# Shaping a minibinder against ComFB

The target is the competence protein ComFB from Gammaproteobacteria, possibly a single domain of it.

Target sequence: MPMYEEIQNYYEQLVVERIRRLAAEGETPNSDDDYLEDVACVALNQLPARYVRHKVDLVFYMPSEERFQMMNAVEEAVKTAIEYVEQHRGTSRPNTYAG

Its site is mostly helical, combining the stretch from Y10 to R21 with that from K55 to E75. The binder is a helical miniprotein of 92 residues.

Starting binder: SEQMRELQRQFEEYERRNPEDRGIFNIILFRLSPEQLFKLLKIFKAIRARRRARGERGPLSESEIREALREVSEDEDQIERIMRRIEEFVEQ

Predicted complex (target, then binder):
């Protein structure tokens, strides 16, 4: 059994689920997969790592305060990520030719 | 936010009285909006009140959970993903 399949960053699941819901409700500016993946990456890079071994253990032991802290953190990270991606969609890729 | 603090207080109160539902909430909490969660909590309270009147104990059934989710969400794919995760939890 590969050891690393038992270890995961729980925020990855939470971010993906949040973005999936927003896109399904028409609450993202764009529903293209590349766009949504960019949003997910930006959001995850703003979140602390929360590594867990076995999702069931986390479900049984997570204090209510931590659950709501994580929910708030994901909401804010995704909101910020959408704003960031929207700002940078209006900018050119790095200029590779100074002409 | 004030809404999120109120939601937290209500979930904590419910879980104190119904600790067997804590695992389901850990799965559901991150997949629904605060507005959906407030509605869902009311539905779960009603289910528990009816069970108390009938002397029924035990975990919420799959059908009870599925029907409650349909009351708060129109996204059937979301509901099925939630139910699949709950099945994985129960089978552990």

Nothing here is measured: structures and binding effects are all computed predictions. Each step changes the running best, initially the starting binder, and is compared with it.

## The central helix and its neighbors

If the binder carries Q8->A and F30->W, does predicted binding get stronger? No, it stays about the same, and the running best is unchanged. On the binder's first helix, alanine at 8 still touches target F68. On its second, central helix, tryptophan keeps phenylalanine's contacts with target L14, R67 and M71 and also reaches M70, with no evident benefit.

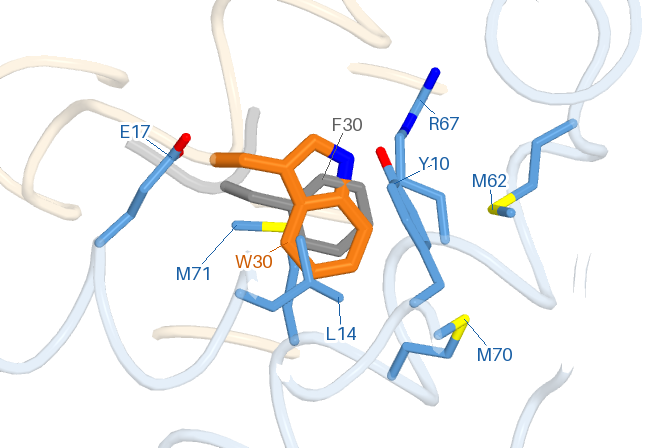
F30->W beside target L14, R67, M70 and M71, with the old side chain gray, the new one orange and target residues blue. Here and below, any dashes link polar atoms that lie close in one sampled model; the discussion ignores those that don't recur across predictions.

Do R22->Q and L32->E hurt predicted binding? No, it is essentially unchanged, and neither is kept. Binder 22, on the central helix, only grazes the target around S64 and R67 in either form, as loop position 32 does target R21. Binder N26 gains a hydrogen bond to the target's M62 backbone while binder E12 loses one to target S64, perhaps an even trade.

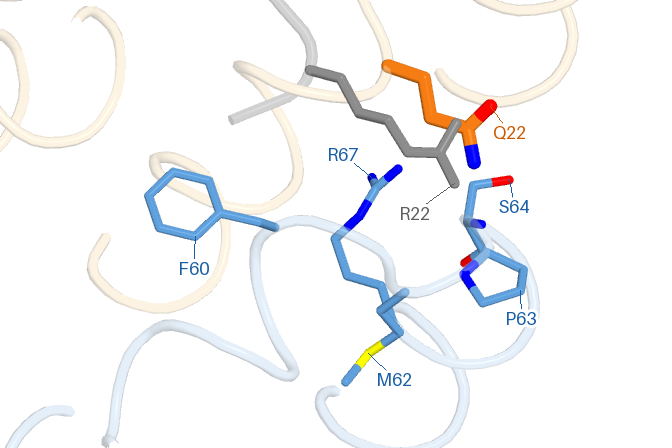
R22->Q near target M62, P63, S64 and R67.

Is binding gained or reduced with E12->Y and S33->Q? Reduced, by prediction, so both are dropped. Binder E12, on the first helix, hydrogen-bonds to target S64, and loop residue S33 rests against target R21. Larger side chains may fit these spots poorly, but the variant cannot be placed reliably enough to tell.

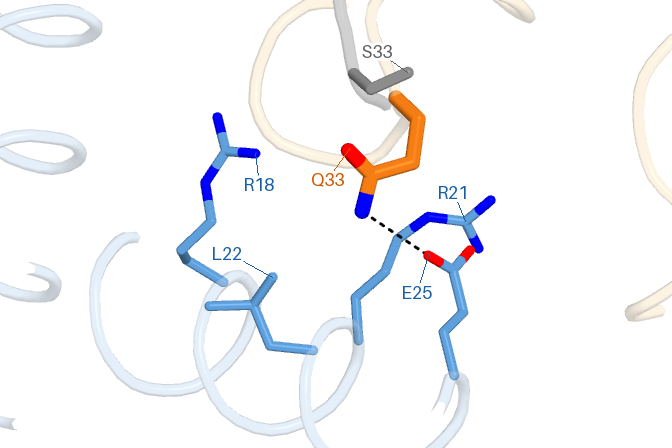
S33->Q near target R18, R21, L22 and E25.

Could F30->V with F89->Y give the target a stronger partner? Yes, a stronger one is predicted, and it becomes the running best. Valine still meets target L14, R67 and M71, so position 30 apparently needs no ring. On the binder's fifth helix, tyrosine keeps the contacts with target V59 and F60 and extends to V56. Either change could be responsible.

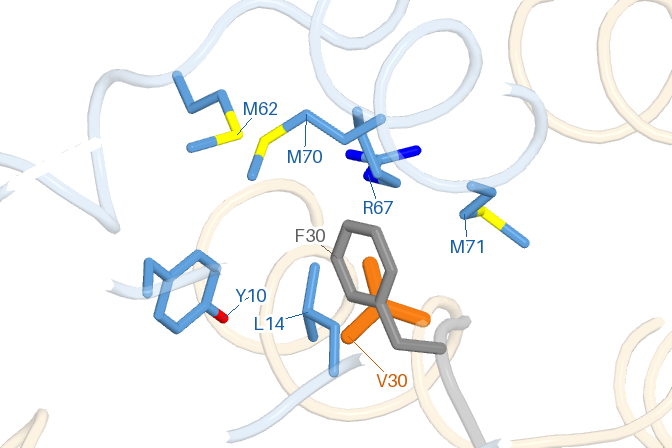
F30->V among target L14, R67 and M71.

## Along the flanks

If we make M4->Q and E15->N, do we lose affinity? Yes, predicted affinity falls sharply, and both are discarded. On the binder's first helix, M4 lies against target F68 and M71, and E15 forms a salt bridge with target R67. The variant has no trustworthy placement, but it plausibly suffers from making a greasy contact polar and removing a complementary charge.

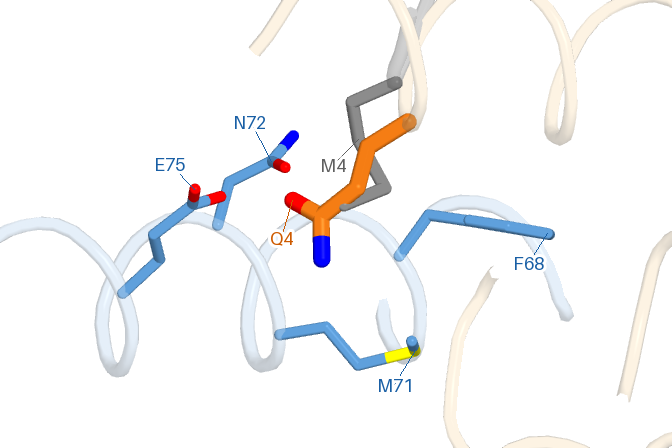
M4->Q near target F68, M71, N72 and E75.

What do R31->N and Q92->V do to the strength of the complex? They weaken it greatly in the prediction and are left behind. Binder R31, on the central helix, hydrogen-bonds to target Q13 and leans on E17, while terminal Q92 touches target K55 and V56. Shorter side chains may fall short of these partners, though the new arrangement is uncertain.

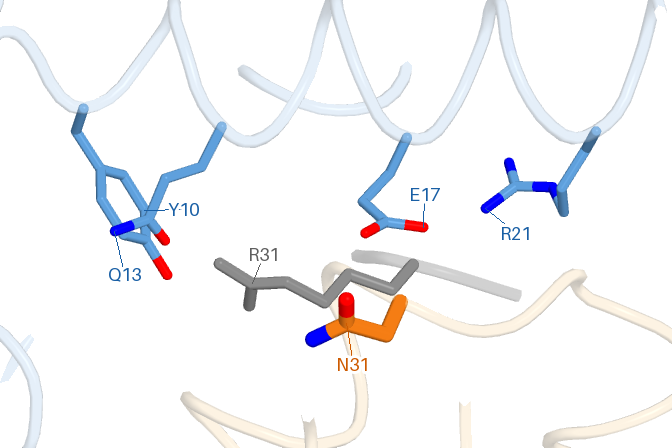
R31->N facing target Q13, E17 and R21.

With E15->Y and G23->L, does predicted binding get stronger? No, it becomes far weaker, with no dependable pose, and the running best stands. Tyrosine cannot reproduce binder E15's salt bridge to target R67. Binder G23, on the central helix, barely reaches target F60, and leucine might crowd that spot. Both replacements of E15 accompany large losses, which implicates its charge without isolating it.

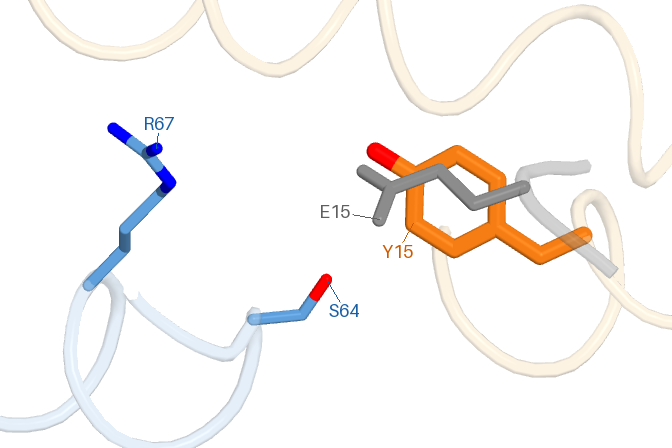
E15->Y beside target S64 and R67.

Do L32->A and L37->M hurt modelled binding? No, it holds about level, and neither is adopted. Binder 32 remains at the fringe of target R21. Methionine at 37, on the third helix, turns a glancing contact with target M71 into a closer one, yet the design is no better.

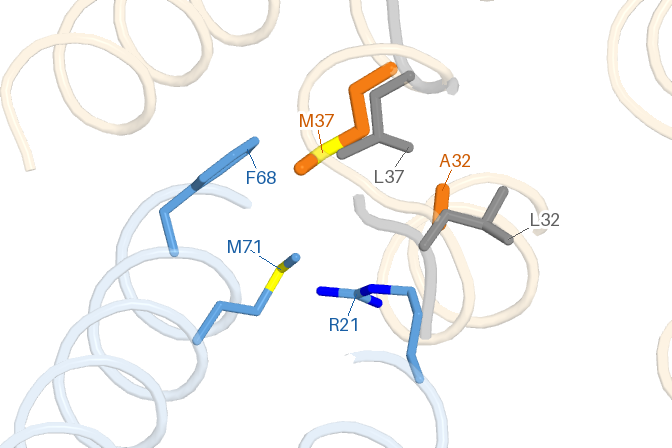
L37->M and L32->A with target R21, F68 and M71.

Is predicted binding gained or reduced with F11->Y and F25->R? Greatly reduced, so neither stays. Binder F11, on the first helix, sits against target F68, while F25, on the central helix, skims target R67. The added hydroxyl may be awkward in a nonpolar contact, and the new arginine may repel R67, but no reliable pose confirms either idea.

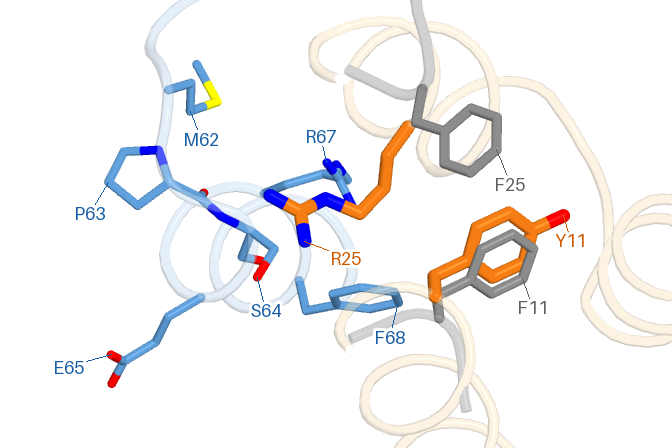
F25->R and F11->Y near target S64, R67 and F68, with the variant laid onto the earlier design's pose.

## Around the target's Y10, E17 and R67

Would L29->Y and R31->Y make a stronger partner than the running best? Yes, the prediction improves, and both central-helix changes are carried forward. Leucine at 29 touches target R67 and M71; tyrosine keeps these, reaches L14 and Y10, and hydrogen-bonds to Y10. Its ring and hydroxyl seem suited to this partly polar surface. Binder Y31 gives up arginine's bond to target Q13 but still lies against E17, and its backbone bonds to target R21. The credit cannot be divided.

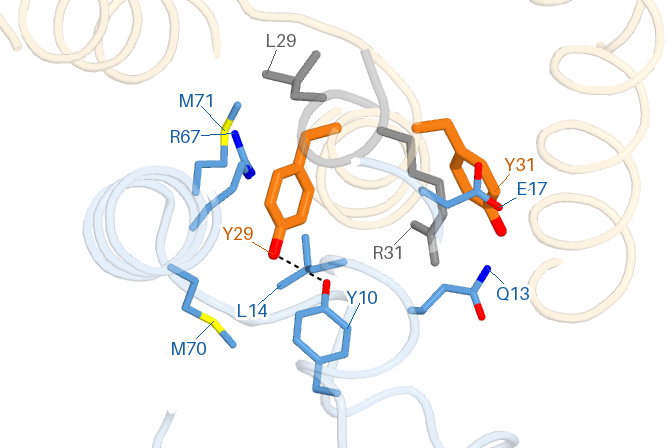
L29->Y and R31->Y among target Y10, Q13, L14, E17, R67 and M71.

If we make N26->R and L32->F, is affinity lost? Yes, computed affinity drops steeply, and both are rejected. Binder N26, on the central helix, hydrogen-bonds to the target backbone at V59, F60 and M62, and to R67. Arginine retains only the F60 bond and brings positive charge close to R67, a likely penalty. Binder F32 hardly meets the target.

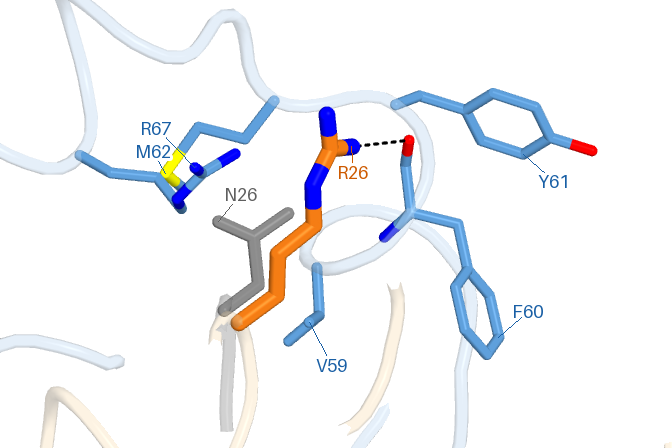
N26->R beside target V59, F60, M62 and R67.

What do Q8->L and L32->F do to the complex? They weaken its predicted binding, and the running best remains. Leucine at binder 8 keeps target F68 but also presses on polar S64 and E65, possibly a poor match. F32 stays peripheral, and binder Y29 loses its close fit with target Y10. L32->F appears in this loss and the previous one, so it may contribute to both.

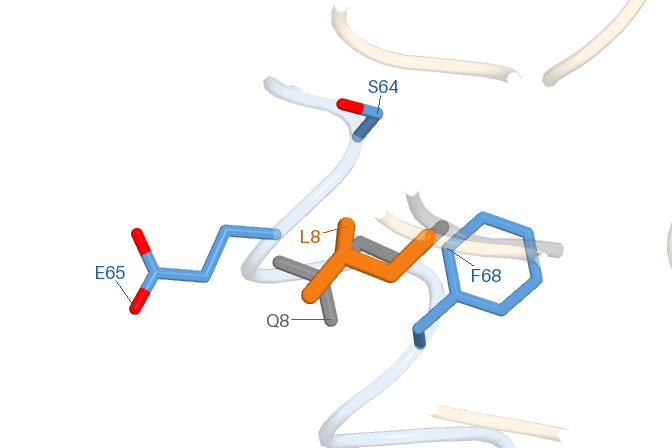
Q8->L near target S64, E65 and F68.

If the binder carries F25->L and Y31->E, is stronger binding expected? No, weaker instead, so both are dropped. Position 25 only brushes target R67 either way. Glutamate at 31 loses tyrosine's contacts with target E17 and R21 and puts negative charge beside E17. Binder R81 also loses its salt bridge to E17, so disruption around that acid is the likelier cause.

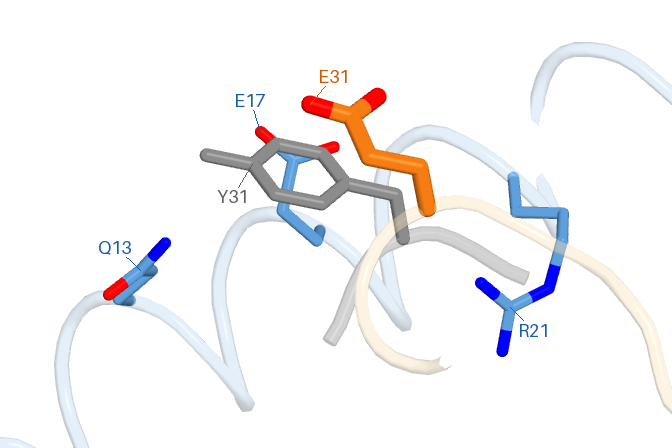
Y31->E facing target Q13, E17 and R21.

## From the first helix to the fifth

Do M4->A and F11->L hurt predicted binding? Yes, and neither is kept. Binder M4 covers target F68, M71 and N72, whereas alanine scarcely reaches F68 and N72. Leucine at 11 still touches F68. Lost nonpolar coverage at 4 is a reasonable explanation, though the missing ring at 11 may matter too.

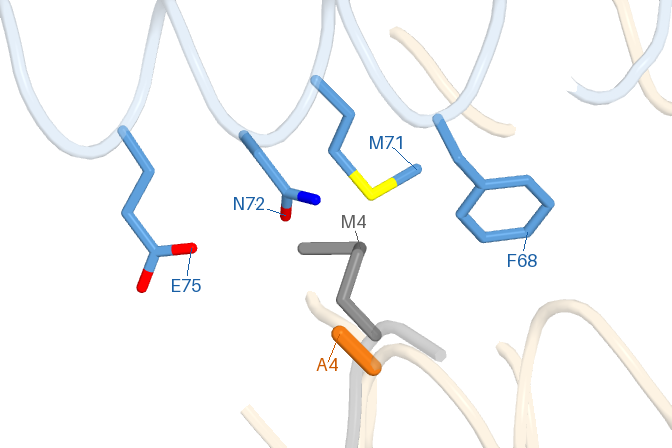
M4->A near target F68, M71 and N72.

Is binding gained or reduced with N26->K and R81->K? The prediction is a large reduction, so the running best holds. Lysine lacks the amide that binder N26 uses to bond with the target backbone, and could repel target R67. Binder R81, on the fifth helix, pairs with target E17 and touches R20, and lysine at least preserves its charge. The variant's position is unresolved, but the result echoes the step with arginine at 26.

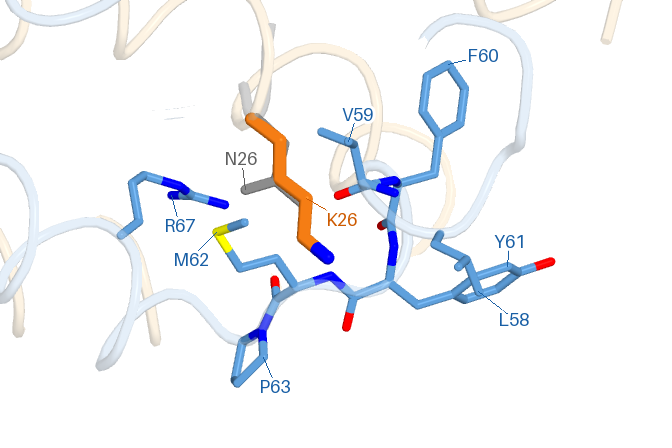
N26->K near target V59, F60, M62 and R67, with the variant laid onto the earlier design's pose.

Could G23->A with R85->E give the target a stronger partner? Yes, according to the prediction, and this becomes the running best. On the fifth helix, arginine at 85 merely rests on target H54, while glutamate forms a salt bridge with target K55 and a hydrogen bond with Q13. Binder A23 only grazes target V59, where glycine grazes F60, but may steady the central helix. Binder R22 also gains a bond to the target's F60 backbone. The charge reversal is an appealing explanation, though it is not tested alone.

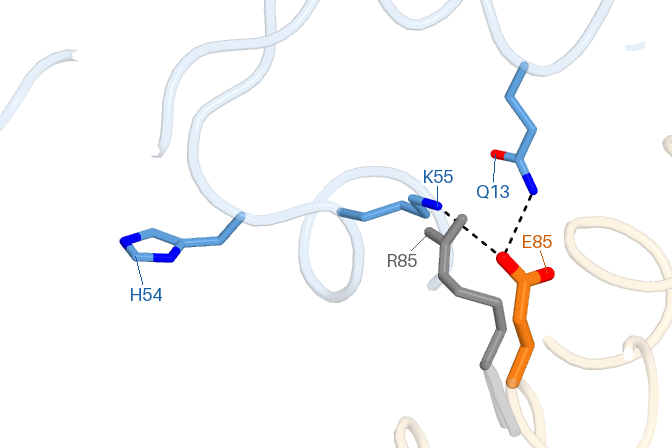
R85->E beside target Q13, H54 and K55.

If we make R22->L and Y89->F, do we lose affinity? No, predicted affinity is kept, though without a gain the running best stays. Leucine at binder 22 gives up hydrogen bonds to target F60 and R67, while binder E15 gains one to target S64. Phenylalanine at 89 covers target V56, V59 and F60 just as tyrosine does, suggesting that the hydroxyl is dispensable.

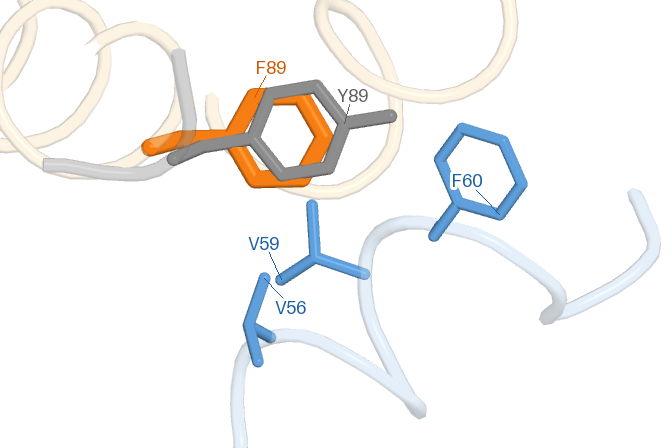
Y89->F against target V56, V59 and F60.

## What the target wants

The best design overall carries G23->A, L29->Y, F30->V, R31->Y, R85->E and F89->Y. It is predicted to bind far better than the start, with a confidently modelled interface.

Final binder: SEQMRELQRQFEEYERRNPEDRAIFNIIYVYLSPEQLFKLLKIFKAIRARRRARGERGPLSESEIREALREVSEDEDQIERIMREIEEYVEQ

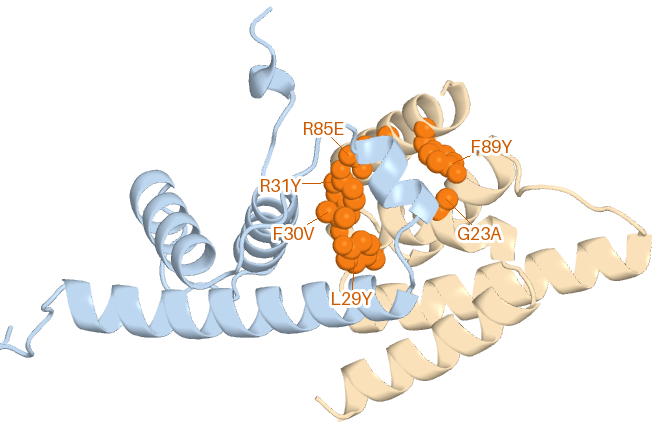
The whole final complex, with the target pale blue, the binder pale orange and side chains that differ from the start as orange spheres.

Because changes come in pairs, preferences at single positions are inferences. On the central helix, the predictions favor asparagine at binder 26 to bond with the target backbone and R67, tyrosine at 29 to reach target Y10, and compact valine at 30 against target L14. They also favor tyrosine at 31 along target E17 and a small residue at 23.

On the flanks, they favor sizeable nonpolar side chains, binder M4 and F11, against target F68, and an aromatic ring at 89 over target V56, V59 and F60. The favored charges are complementary: binder E15 with target R67, E85 with K55, and R81 with E17.

The predictions argue against positive side chains at binder 25 or 26 near target R67, an acid at 31 beside target E17, and small or polar replacements for M4. Extra bulk at 8, 12, 32 or 33 accompanies predicted losses, and an added contact alone is no assurance of a better design.